# A Helical Binder on a Single-Stranded DNA-Binding Protein

The target is a single-stranded DNA-binding protein from an unclassified *Acidovorax*, a member of a family that coats exposed DNA strands. The site poses a mixed chemical problem. Greasy side chains on its strands (I6, L8, F69, L71, V95) want to be covered by other greasy groups, but they sit among polar and charged neighbors. R53 and K97 carry positive charge, N94 is polar, and Y2 offers an aromatic ring on a loop. A binder has to bury the first group without leaving the second unsatisfied.

Everything below is computed: a model supplies both the structures and the verdicts on binding, and nothing has been measured.

Target sequence: MYSATILLGYLGADPESRTTREGKTVVNFRMATSEFIQGEEKTFWHNVVVLGRDAETAAKHLKKGAPVFILGSPRVRSYEKDGQTVYVHEIVSNVMKLLPSSKPSGNSAPAQPAGKGSGSNSSSAPPADDSHDDGPW

Starting design: SPPLSAAEKAALRRELRRKARRLVRETERHREYLEAYARQEGADPEEYERREDRFDEYASREADEIIALMLKLMAN

Structure prediction before any mutation:
């Protein structure tokens, strides 16, 4: 059994980064996705949590309005506030991919590096090449 | 080029779903294997990084394929 969420959309604001007690970077951001429902365009907001190596990438390269792909796991956490249970819905990123921006720039400022994901076109076979890993891939 | 038929769109959605399901499962499995490796006596930090790098390359390629399918569906 599993659960997964795929998001392709845009950041609503710059990411927020913090460091855990163990020294790990954690990044949070909200992103918008749009869908047509009964002929009307609806915008849905998602709280995304990024951990591990992707958190550093997100902190450095994502900003308000940036396009992003997230494949993640939905989580709901809760806490008590003033005698009420407060639920927080989050998507914990498993895979994050930066997308190229198509925005024209007026001039010198747009020296934005291309998305990083294209440079590692490895000819390596899928993870099944891990000779010592009896894992399922 | 002609727009995709309903049958073609359905086939692309099935492929997208299959790839997404596999990538989520592989990510969870790989996380479990990395954690198990890190707990071993004598675990080598460089080997840990190599395993992480190999999976990141795989996951990046699979994500690119998923994105391409999504964009194709969105354009039609």
């Amino acid at each position: 059994m599993y659960s997964a969420t795929i998001l392709l959309g845009y950041l609503g604001a710059d990411p927020e980064s913090r460091t855990t007690r163990e020294g790990k970077t954690v990044v949070n951001f909200r992103m918008a996705t749009s869908e047509f429902i009964q002929g009307e365009e609806k915008t849905f907001w998602h709280n995304v949590v990024v951990l591990g190596r992707d958190a550093e990438t997100a902190a450095k390269h994502l900003k308000k309005g940036a396009p992003v792909f997230i494949l993640g796991s939905p989580r709901v956490r809760s806490y008590e506030k003033d005698g009420q249970t407060v639920y927080v819905h989050e998507i914990v990123s498993n895979v994050m991919k930066l997308l190229p921006s198509s925005k024209p720039s007026g001039n010198s400022a747009p020296a934005q590096p291309a998305g990083k994901g294209s440079g590692s076109n490895s000819s390596s076979a899928p993870p099944a090449d891990d000779s010592h890993d009896d894992g399922p891939w | 080029s002609p727009p995709l038929s309903a049958a073609e769109k359905a086939a692309l959605r099935r492929e997208l779903r299959r790839k997404a399901r596999r990538l989520v499962r592989e990510t969870e499995r790989h996380r479990e294997y990395l954690e198990a490796y890190a707990r071993q006596e004598g675990a080598d930090p460089e080997e840990y990084e190599r395993r992480e790098d190999r999976f990141d390359e795989y996951a990046s390629r699979e994500a690119d394929e998923i994105i391409a399918l999504m964009l194709k569906l969105m354009a039609n």

The starting binder lays two helices on this site. On helix 1, L23 and V24 cover L71, while R21 packs against Y2. On helix 2, E49, E52, D53 and D56 form salt bridges with the target's R53, D64 pairs with K97, and I66, I67 and M70 cover F69. In each round, mutations are made to the working design, which changes only when a variant is predicted to bind better.

1. Round 1 combines P3L, T27S, E28V and I66M. In the starting binder, P3 lies in a loop away from the target. On helix 1, T27 packs on N94 and E28 just grazes S73. On helix 2, I66 packs on F69. Briefly: these four mutations together, and binding? Prediction: improves it. The binder shifts on the site. M66 now covers I6 as well as F69, A59 gains packing on V95, and S27 and V28 only brush N94. Methionine's longer, flexible greasy chain may help at 66, but the round can't separate the four. All four are carried forward.

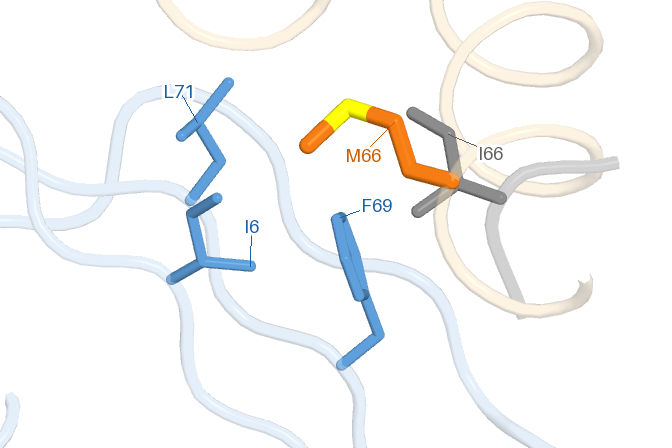
Close-up of I66M, with target residues I6, F69 and L71 drawn; the old side chain is gray, the new one orange and the target blue. Here and below, any dashes link polar atoms that lie close in one sampled model; only those that persist from model to model count as bonds in the text.

2. Round 2 brings E35A, E49D, E57R and K72R. Only E49, on helix 2, touches the target, through a salt bridge with R53. The other three positions make no steady contact. Label this variant as gain, loss or neutral with respect to binding. Prediction: neutral. D49 keeps the salt bridge, and the other three replacements still touch nothing. The likely reason is that aspartate, though shorter, has the same negative charge as glutamate. The working design stays as it was.

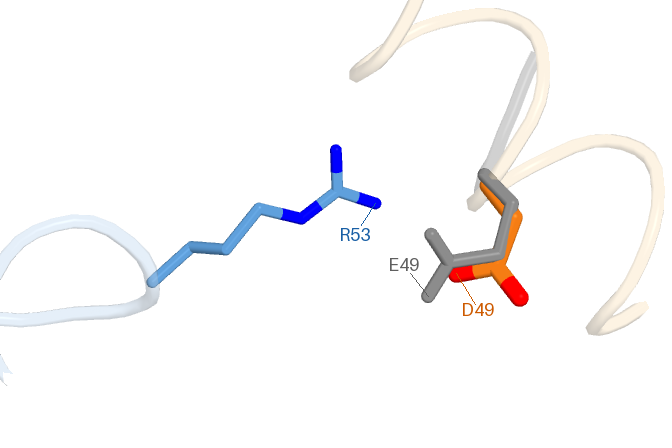
Close-up of E49D, with target residue R53 drawn.

3. Round 3 makes R21F, E52Y, D56Q and A63Y. On helix 1, R21 packs on Y2 and hydrogen-bonds to it. On helix 2, E52 and D56 form salt bridges with the target's R53, and A63 packs on F69 and K97. What happens to binding with all four in place? Prediction: it gets much weaker. The model no longer settles on a reliable placement, so there are no new contacts to read. Losing two negative charges opposite R53 probably hurts, though any of the four could contribute. The working design is unchanged.

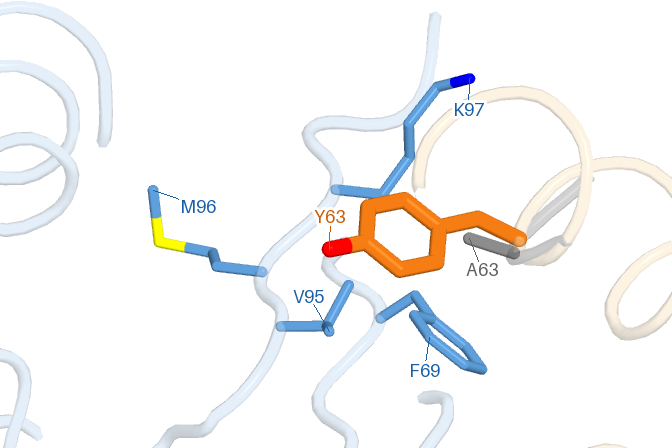
Close-up of A63Y, laid onto the earlier design's pose, with target residues F69, V95, M96 and K97 drawn.

4. Round 4 joins R21M, V24P, E49Q and D64Y. R21 holds Y2 as before, and its helix 1 neighbor V24 packs on Y2 and L71. On helix 2, E49 pairs with R53 and D64 with K97. Will the target be bound less tightly after these changes? Prediction: yes, far less tightly. Again the binder has no dependable placement. Proline tends to break helices, and two negative charges vanish as well, so there are several plausible causes and no way to rank them here. None of the four is kept.

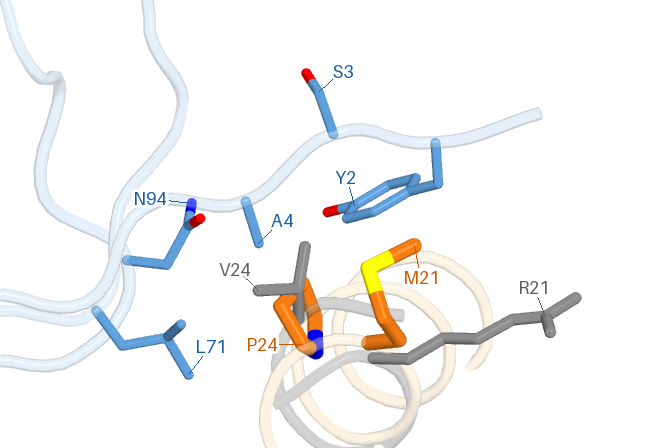
Close-up of V24P and R21M, with target residues Y2, S3, A4, L71 and N94 drawn.

5. Round 5 tests L3S, V24Q, S27T and D53R. L3 makes no steady contact, V24 packs on Y2 and L71, S27 brushes N94, and the binder's D53 forms a salt bridge with the target's R53. Would one anticipate this variant to bind less well than the working design? Prediction: yes, much weaker binding is anticipated. The binder adopts a different pose. There, Q24 packs on A4 and its side chain hydrogen-bonds to that residue's backbone, T27 packs on A4 and L71, and the binder's new R53 touches nothing steadily. Placing a positive charge where a negative one faced the target's arginine is a likely problem, but the effects are not separated. The working design stands.

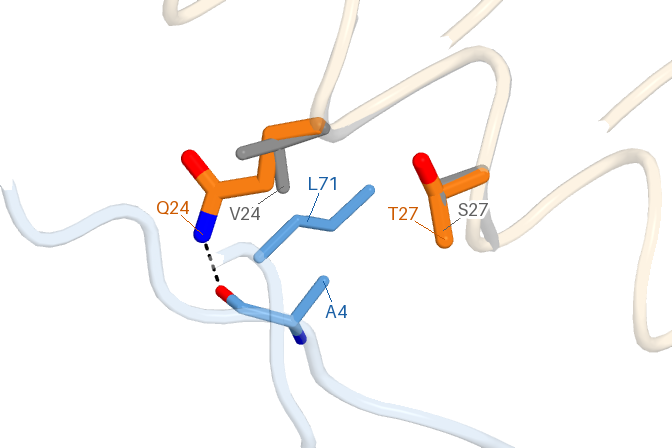
Close-up of V24Q and S27T, with the old binder laid onto the new pose and target residues A4 and L71 drawn.

6. Round 6 is S27T alone, which restores the starting design's residue at this helix 1 position. S27 barely meets N94. Briefly: S27T and binding? Prediction: impairs it, and badly. The model loses confidence in the placement, and the slight contact at S27 doesn't explain so large a drop. Threonine is a little bulkier than serine, which may matter now that the binder has shifted, but that is a guess. S27 stays.

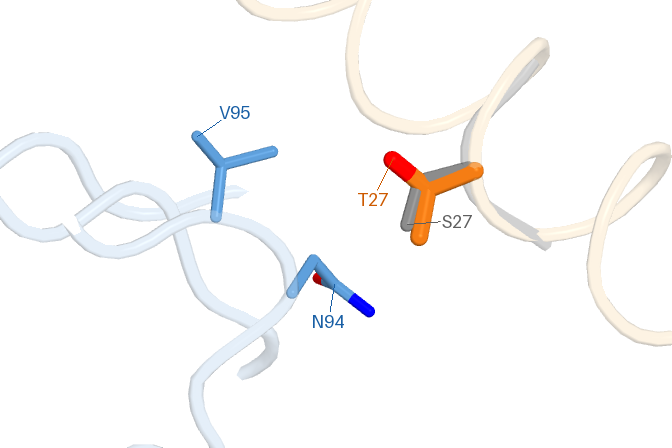
Close-up of S27T, laid onto the earlier design's pose, with target residues N94 and V95 drawn.

7. Round 7 brings together R21K, E52D, Y58K and L71Y. R21 hydrogen-bonds to Y2 and packs on it, E52 packs on R53 and forms a salt bridge with it, Y58 makes no steady contact, and the binder's L71, near the end of helix 2, lightly touches L8. Is this variant a gain, a loss or neutral for binding? Prediction: loss, and a large one. No trustworthy placement emerges. The charges at 21 and 52 are conserved, so charge alone is not the explanation; tyrosine's polar bulk near greasy L8 is one suspect among four. The working design stays put.

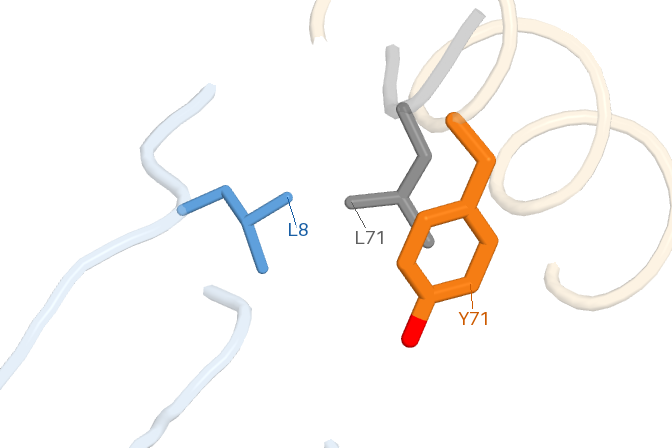
Close-up of L71Y, laid onto the earlier design's pose, with target residue L8 drawn.

8. Round 8 isolates E49Q on helix 2. E49 forms a salt bridge with the target's R53. What happens to binding if glutamine replaces it? Prediction: binding gets much weaker. The placement becomes unreliable, so no new contacts can be described. Glutamine is nearly the same size as glutamate but carries no charge, which suggests that the negative charge is what counts here. That agrees with the harmless switch to aspartate in round 2. E49 is retained.

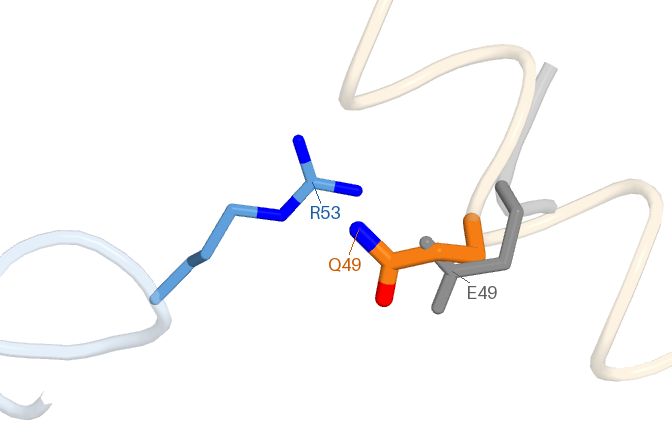
Close-up of E49Q, laid onto the earlier design's pose, with target residue R53 drawn.

9. Round 9 isolates D56N, two helical turns further along. D56 also forms a salt bridge with R53. Will the target be bound less tightly after D56N? Prediction: yes, much less tightly. Here too the model finds no placement it trusts. Asparagine closely matches aspartate in size but is neutral, so the lost charge is the likely cause. D56 remains.

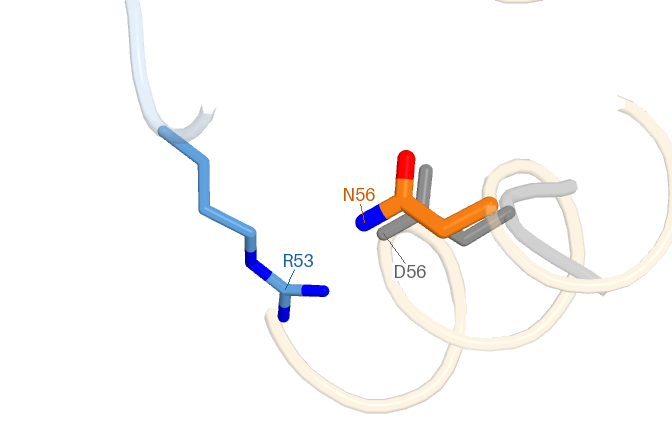
Close-up of D56N, laid onto the earlier design's pose, with target residue R53 drawn.

10. Round 10 is R21Q on helix 1. R21 packs against Y2 and hydrogen-bonds to it. Would one anticipate the R21Q variant to bind less well than the working design? Prediction: yes, much weaker binding is anticipated. The placement is lost along with the contacts. Glutamine is shorter and uncharged, so it is probably a poorer partner for tyrosine's aromatic ring. R21 stays.

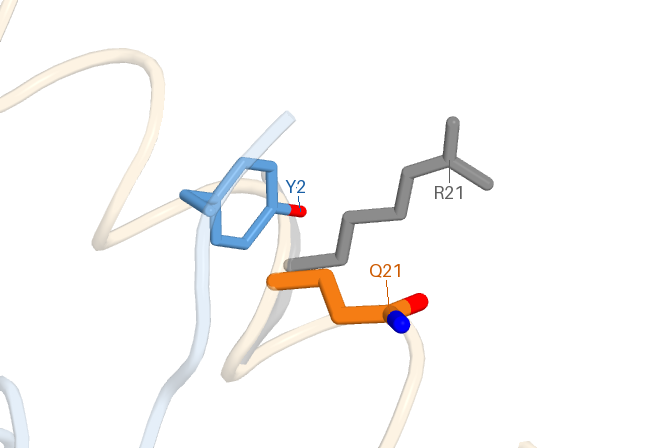
Close-up of R21Q, laid onto the earlier design's pose, with target residue Y2 drawn.

11. Round 11 combines K19R, E26D, D44S and D56N. K19 and E26 on helix 1 and D44 in a loop have no steady contact with the target, while D56 pairs with R53. Briefly: this set and binding? Prediction: impairs it severely. Once more there is no convincing placement. D56N was just as damaging by itself in round 9, so its lost charge could account for the result; what the other three do remains unknown. Nothing is carried forward.

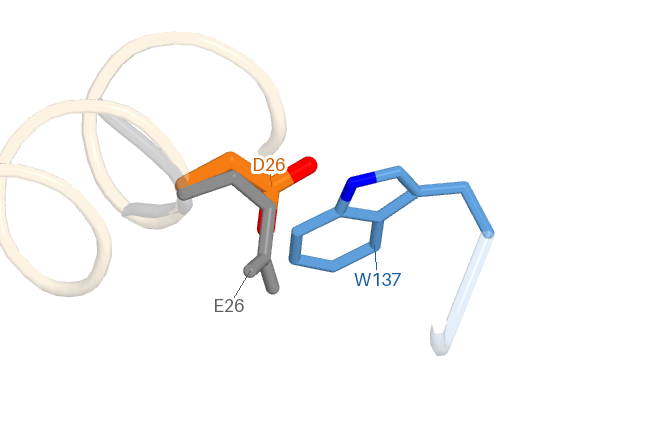
Close-up of E26D, laid onto the earlier design's pose, with target residue W137 drawn.

12. Round 12 is V24H, in the middle of helix 1. V24 packs on Y2 and L71. Label the V24H variant as gain, loss or neutral with respect to binding. Prediction: gain, and a large one. H24 packs on Y2, A4, L71 and N94 and hydrogen-bonds to Y2, S73 and N94, although A20 gives up its packing on I6. Histidine is larger than valine and also polar, so it can probably serve both sides of this mixed patch. V24H joins the working design.

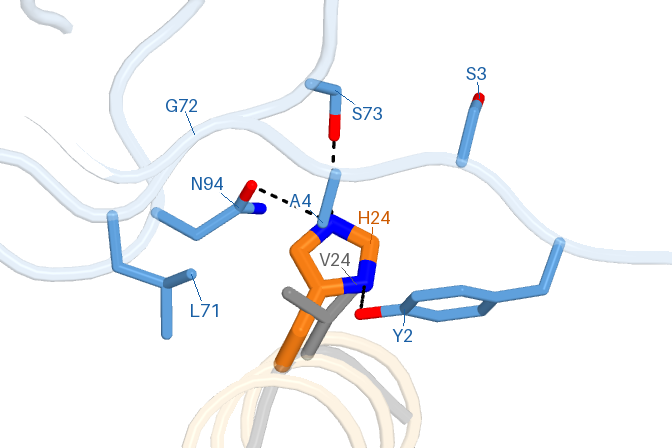
Close-up of V24H, with target residues Y2, S3, A4, L71, G72, S73 and N94 drawn.

13. Round 13 is H24M at the same position, where H24 makes the packing contacts and hydrogen bonds just described. What happens to binding if methionine takes over? Prediction: nothing really; it's roughly unchanged. The binder shifts, and M24 packs on A4, L71, G72 and N94 without hydrogen bonds. Broad packing by a long greasy chain seems able to make up for the lost polar contacts. H24 is kept.

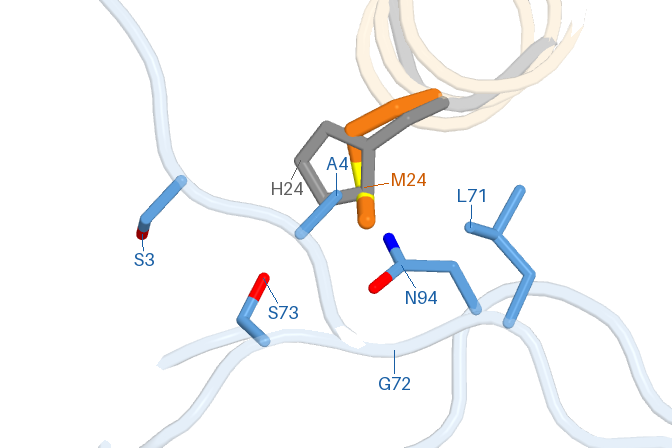
Close-up of H24M, with the old binder laid onto the new pose and target residues S3, A4, L71, G72, S73 and N94 drawn.

14. Round 14 joins P2S, R17M, H24L and M74R. P2 and R17 make no steady contact, H24 holds its patch, and M74, near the binder's end, skims L8. Will the target be bound less tightly with these four? Prediction: yes, less tightly. L24 packs only on A4 and N94, M17 grazes Y2, and R74 lightly touches S34 and E41. A20 regains I6, but I67 no longer packs on K97. Leucine's smaller contact set and lack of polar groups may contribute, though the four are not separated. The working design holds.

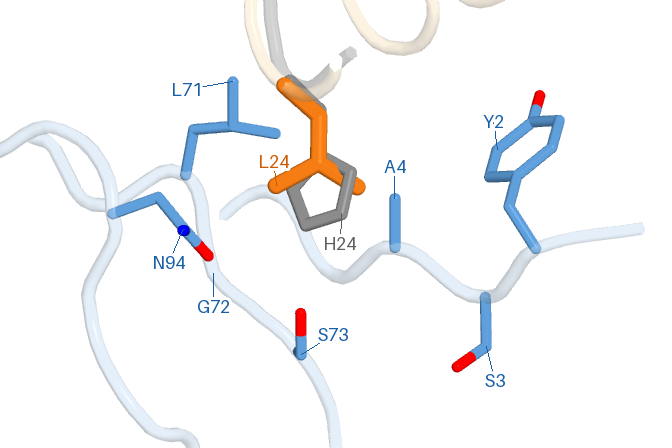
Close-up of H24L, with target residues Y2, S3, A4, L71, G72, S73 and N94 drawn.

15. Round 15 makes H24N, E52R, S60F and I67A. Besides H24's contacts, E52 pairs with the target's R53, S60 hydrogen-bonds to K97, and I67 packs on F69, K97 and L99. Would one anticipate this variant to bind less well than the working design? Prediction: yes, much weaker binding is anticipated. No firm placement survives. E52R sets positive charge against positive charge, a likely liability, but all four mutations disturb contact positions and share the blame. All are dropped.

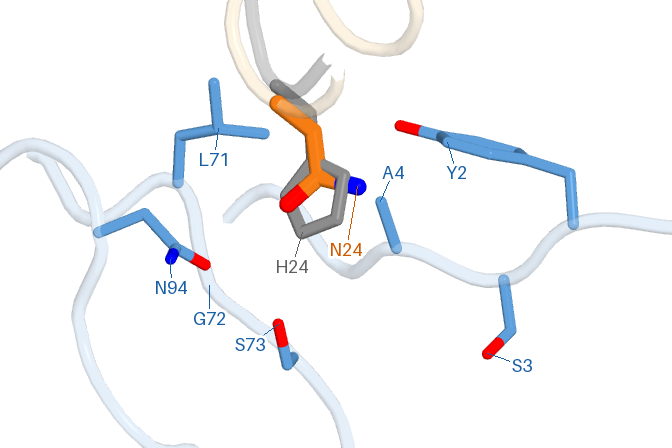
Close-up of H24N, laid onto the earlier design's pose, with target residues Y2, S3, A4, L71, G72, S73 and N94 drawn.

16. Round 16 is A59G on helix 2, where A59 packs on V95. Briefly: A59G and binding? Prediction: no effect to speak of. G59 barely reaches V95, and E52 loses its salt bridge with R53 in the model. Alanine's side chain is tiny, so removing it probably costs little. The working design keeps A59.

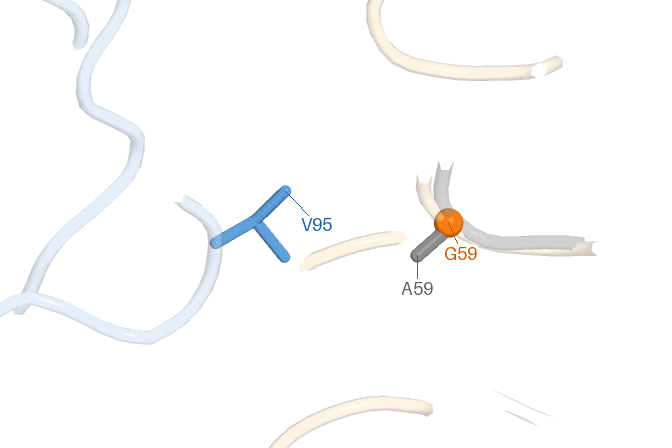
Close-up of A59G, with target residue V95 drawn.

17. Round 17 is I67R, also on helix 2. I67 packs on F69, K97 and L99. Is I67R a gain, a loss or neutral for binding? Prediction: loss, and a large one. R67 packs on L8 and L99 but abandons F69 and K97. Elsewhere, S27 gains packing on N94, while H24 loses its hydrogen bond to Y2 and E52 its salt bridge. A positive charge suits neither the greasy surface nor nearby K97, which is the probable reason. I67 stays.

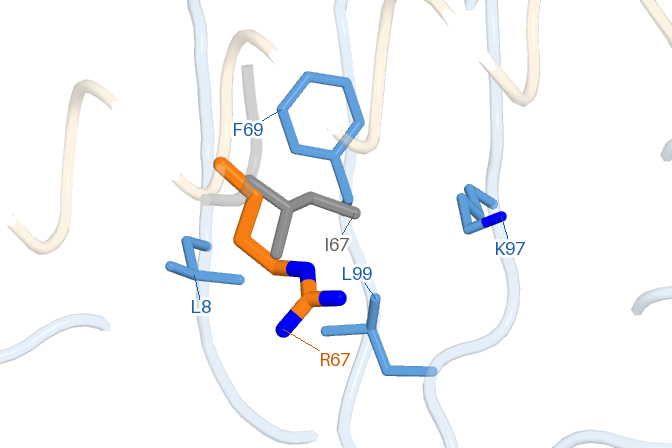
Close-up of I67R, with target residues L8, F69, K97 and L99 drawn.

18. Round 18 returns to position 59 with A59L. A59 packs on V95. What happens to binding if leucine goes in? Prediction: it gets much weaker. L59 still packs on V95, and A20 even regains I6, so the contacts don't explain the drop. Leucine's extra bulk may fit poorly between helix and target, which would be consistent with glycine being tolerated. A59 remains.

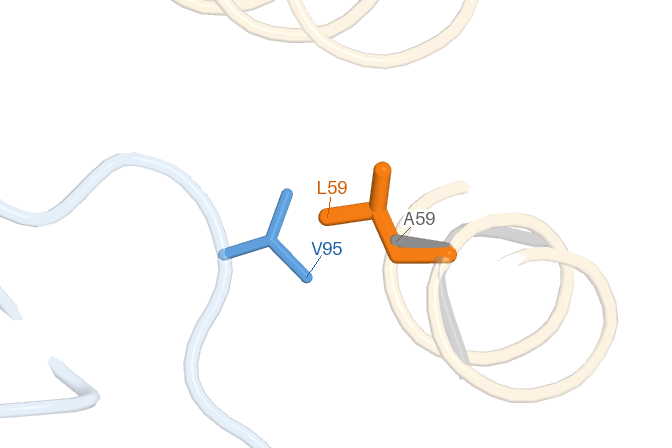
Close-up of A59L, with target residue V95 drawn.

The overall best is therefore the round 12 design, which carries P3L, T27S, E28V, I66M and V24H. It is predicted to bind far better than the starting binder.

Final design: SPLLSAAEKAALRRELRRKARRLHRESVRHREYLEAYARQEGADPEEYERREDRFDEYASREADEMIALMLKLMAN

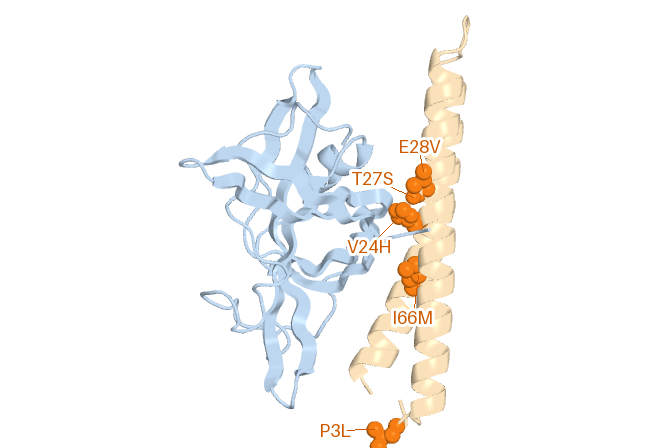
The whole final complex, with the target in pale blue, the binder in pale orange and the side chains that differ from the start as orange spheres.

What does this target want from a binder? The predictions favor negative charge facing R53. At position 49, glutamate and aspartate serve about equally, while neutral glutamine is much worse. At 56, aspartate is strongly preferred to asparagine. Positions 52 and 53 also pair with R53, but they changed only in company, so their separate worth is unproven.

On helix 1, the predictions favor arginine at 21 beside Y2; glutamine alone is much worse, and no set that replaced this arginine did well. Position 24 wants a side chain with reach: histidine and methionine come out level, and histidine far ahead of valine. Leucine, glutamine, asparagine and proline appeared there only within losing sets. Serine beats threonine at 27 in the improved design, for reasons the contacts don't show.

On helix 2, position 59 should stay small, as alanine or glycine, and 67 should stay greasy rather than positively charged. M66 and M70 cover I6 and F69, though methionine's advantage at 66 was never isolated. S60 and D64 both engage K97 and look worth keeping, again without a test of either alone.

Above all, the predictions advise against neutralizing the acids that face R53, putting positive charge near R53 or K97, and adding bulk at 59.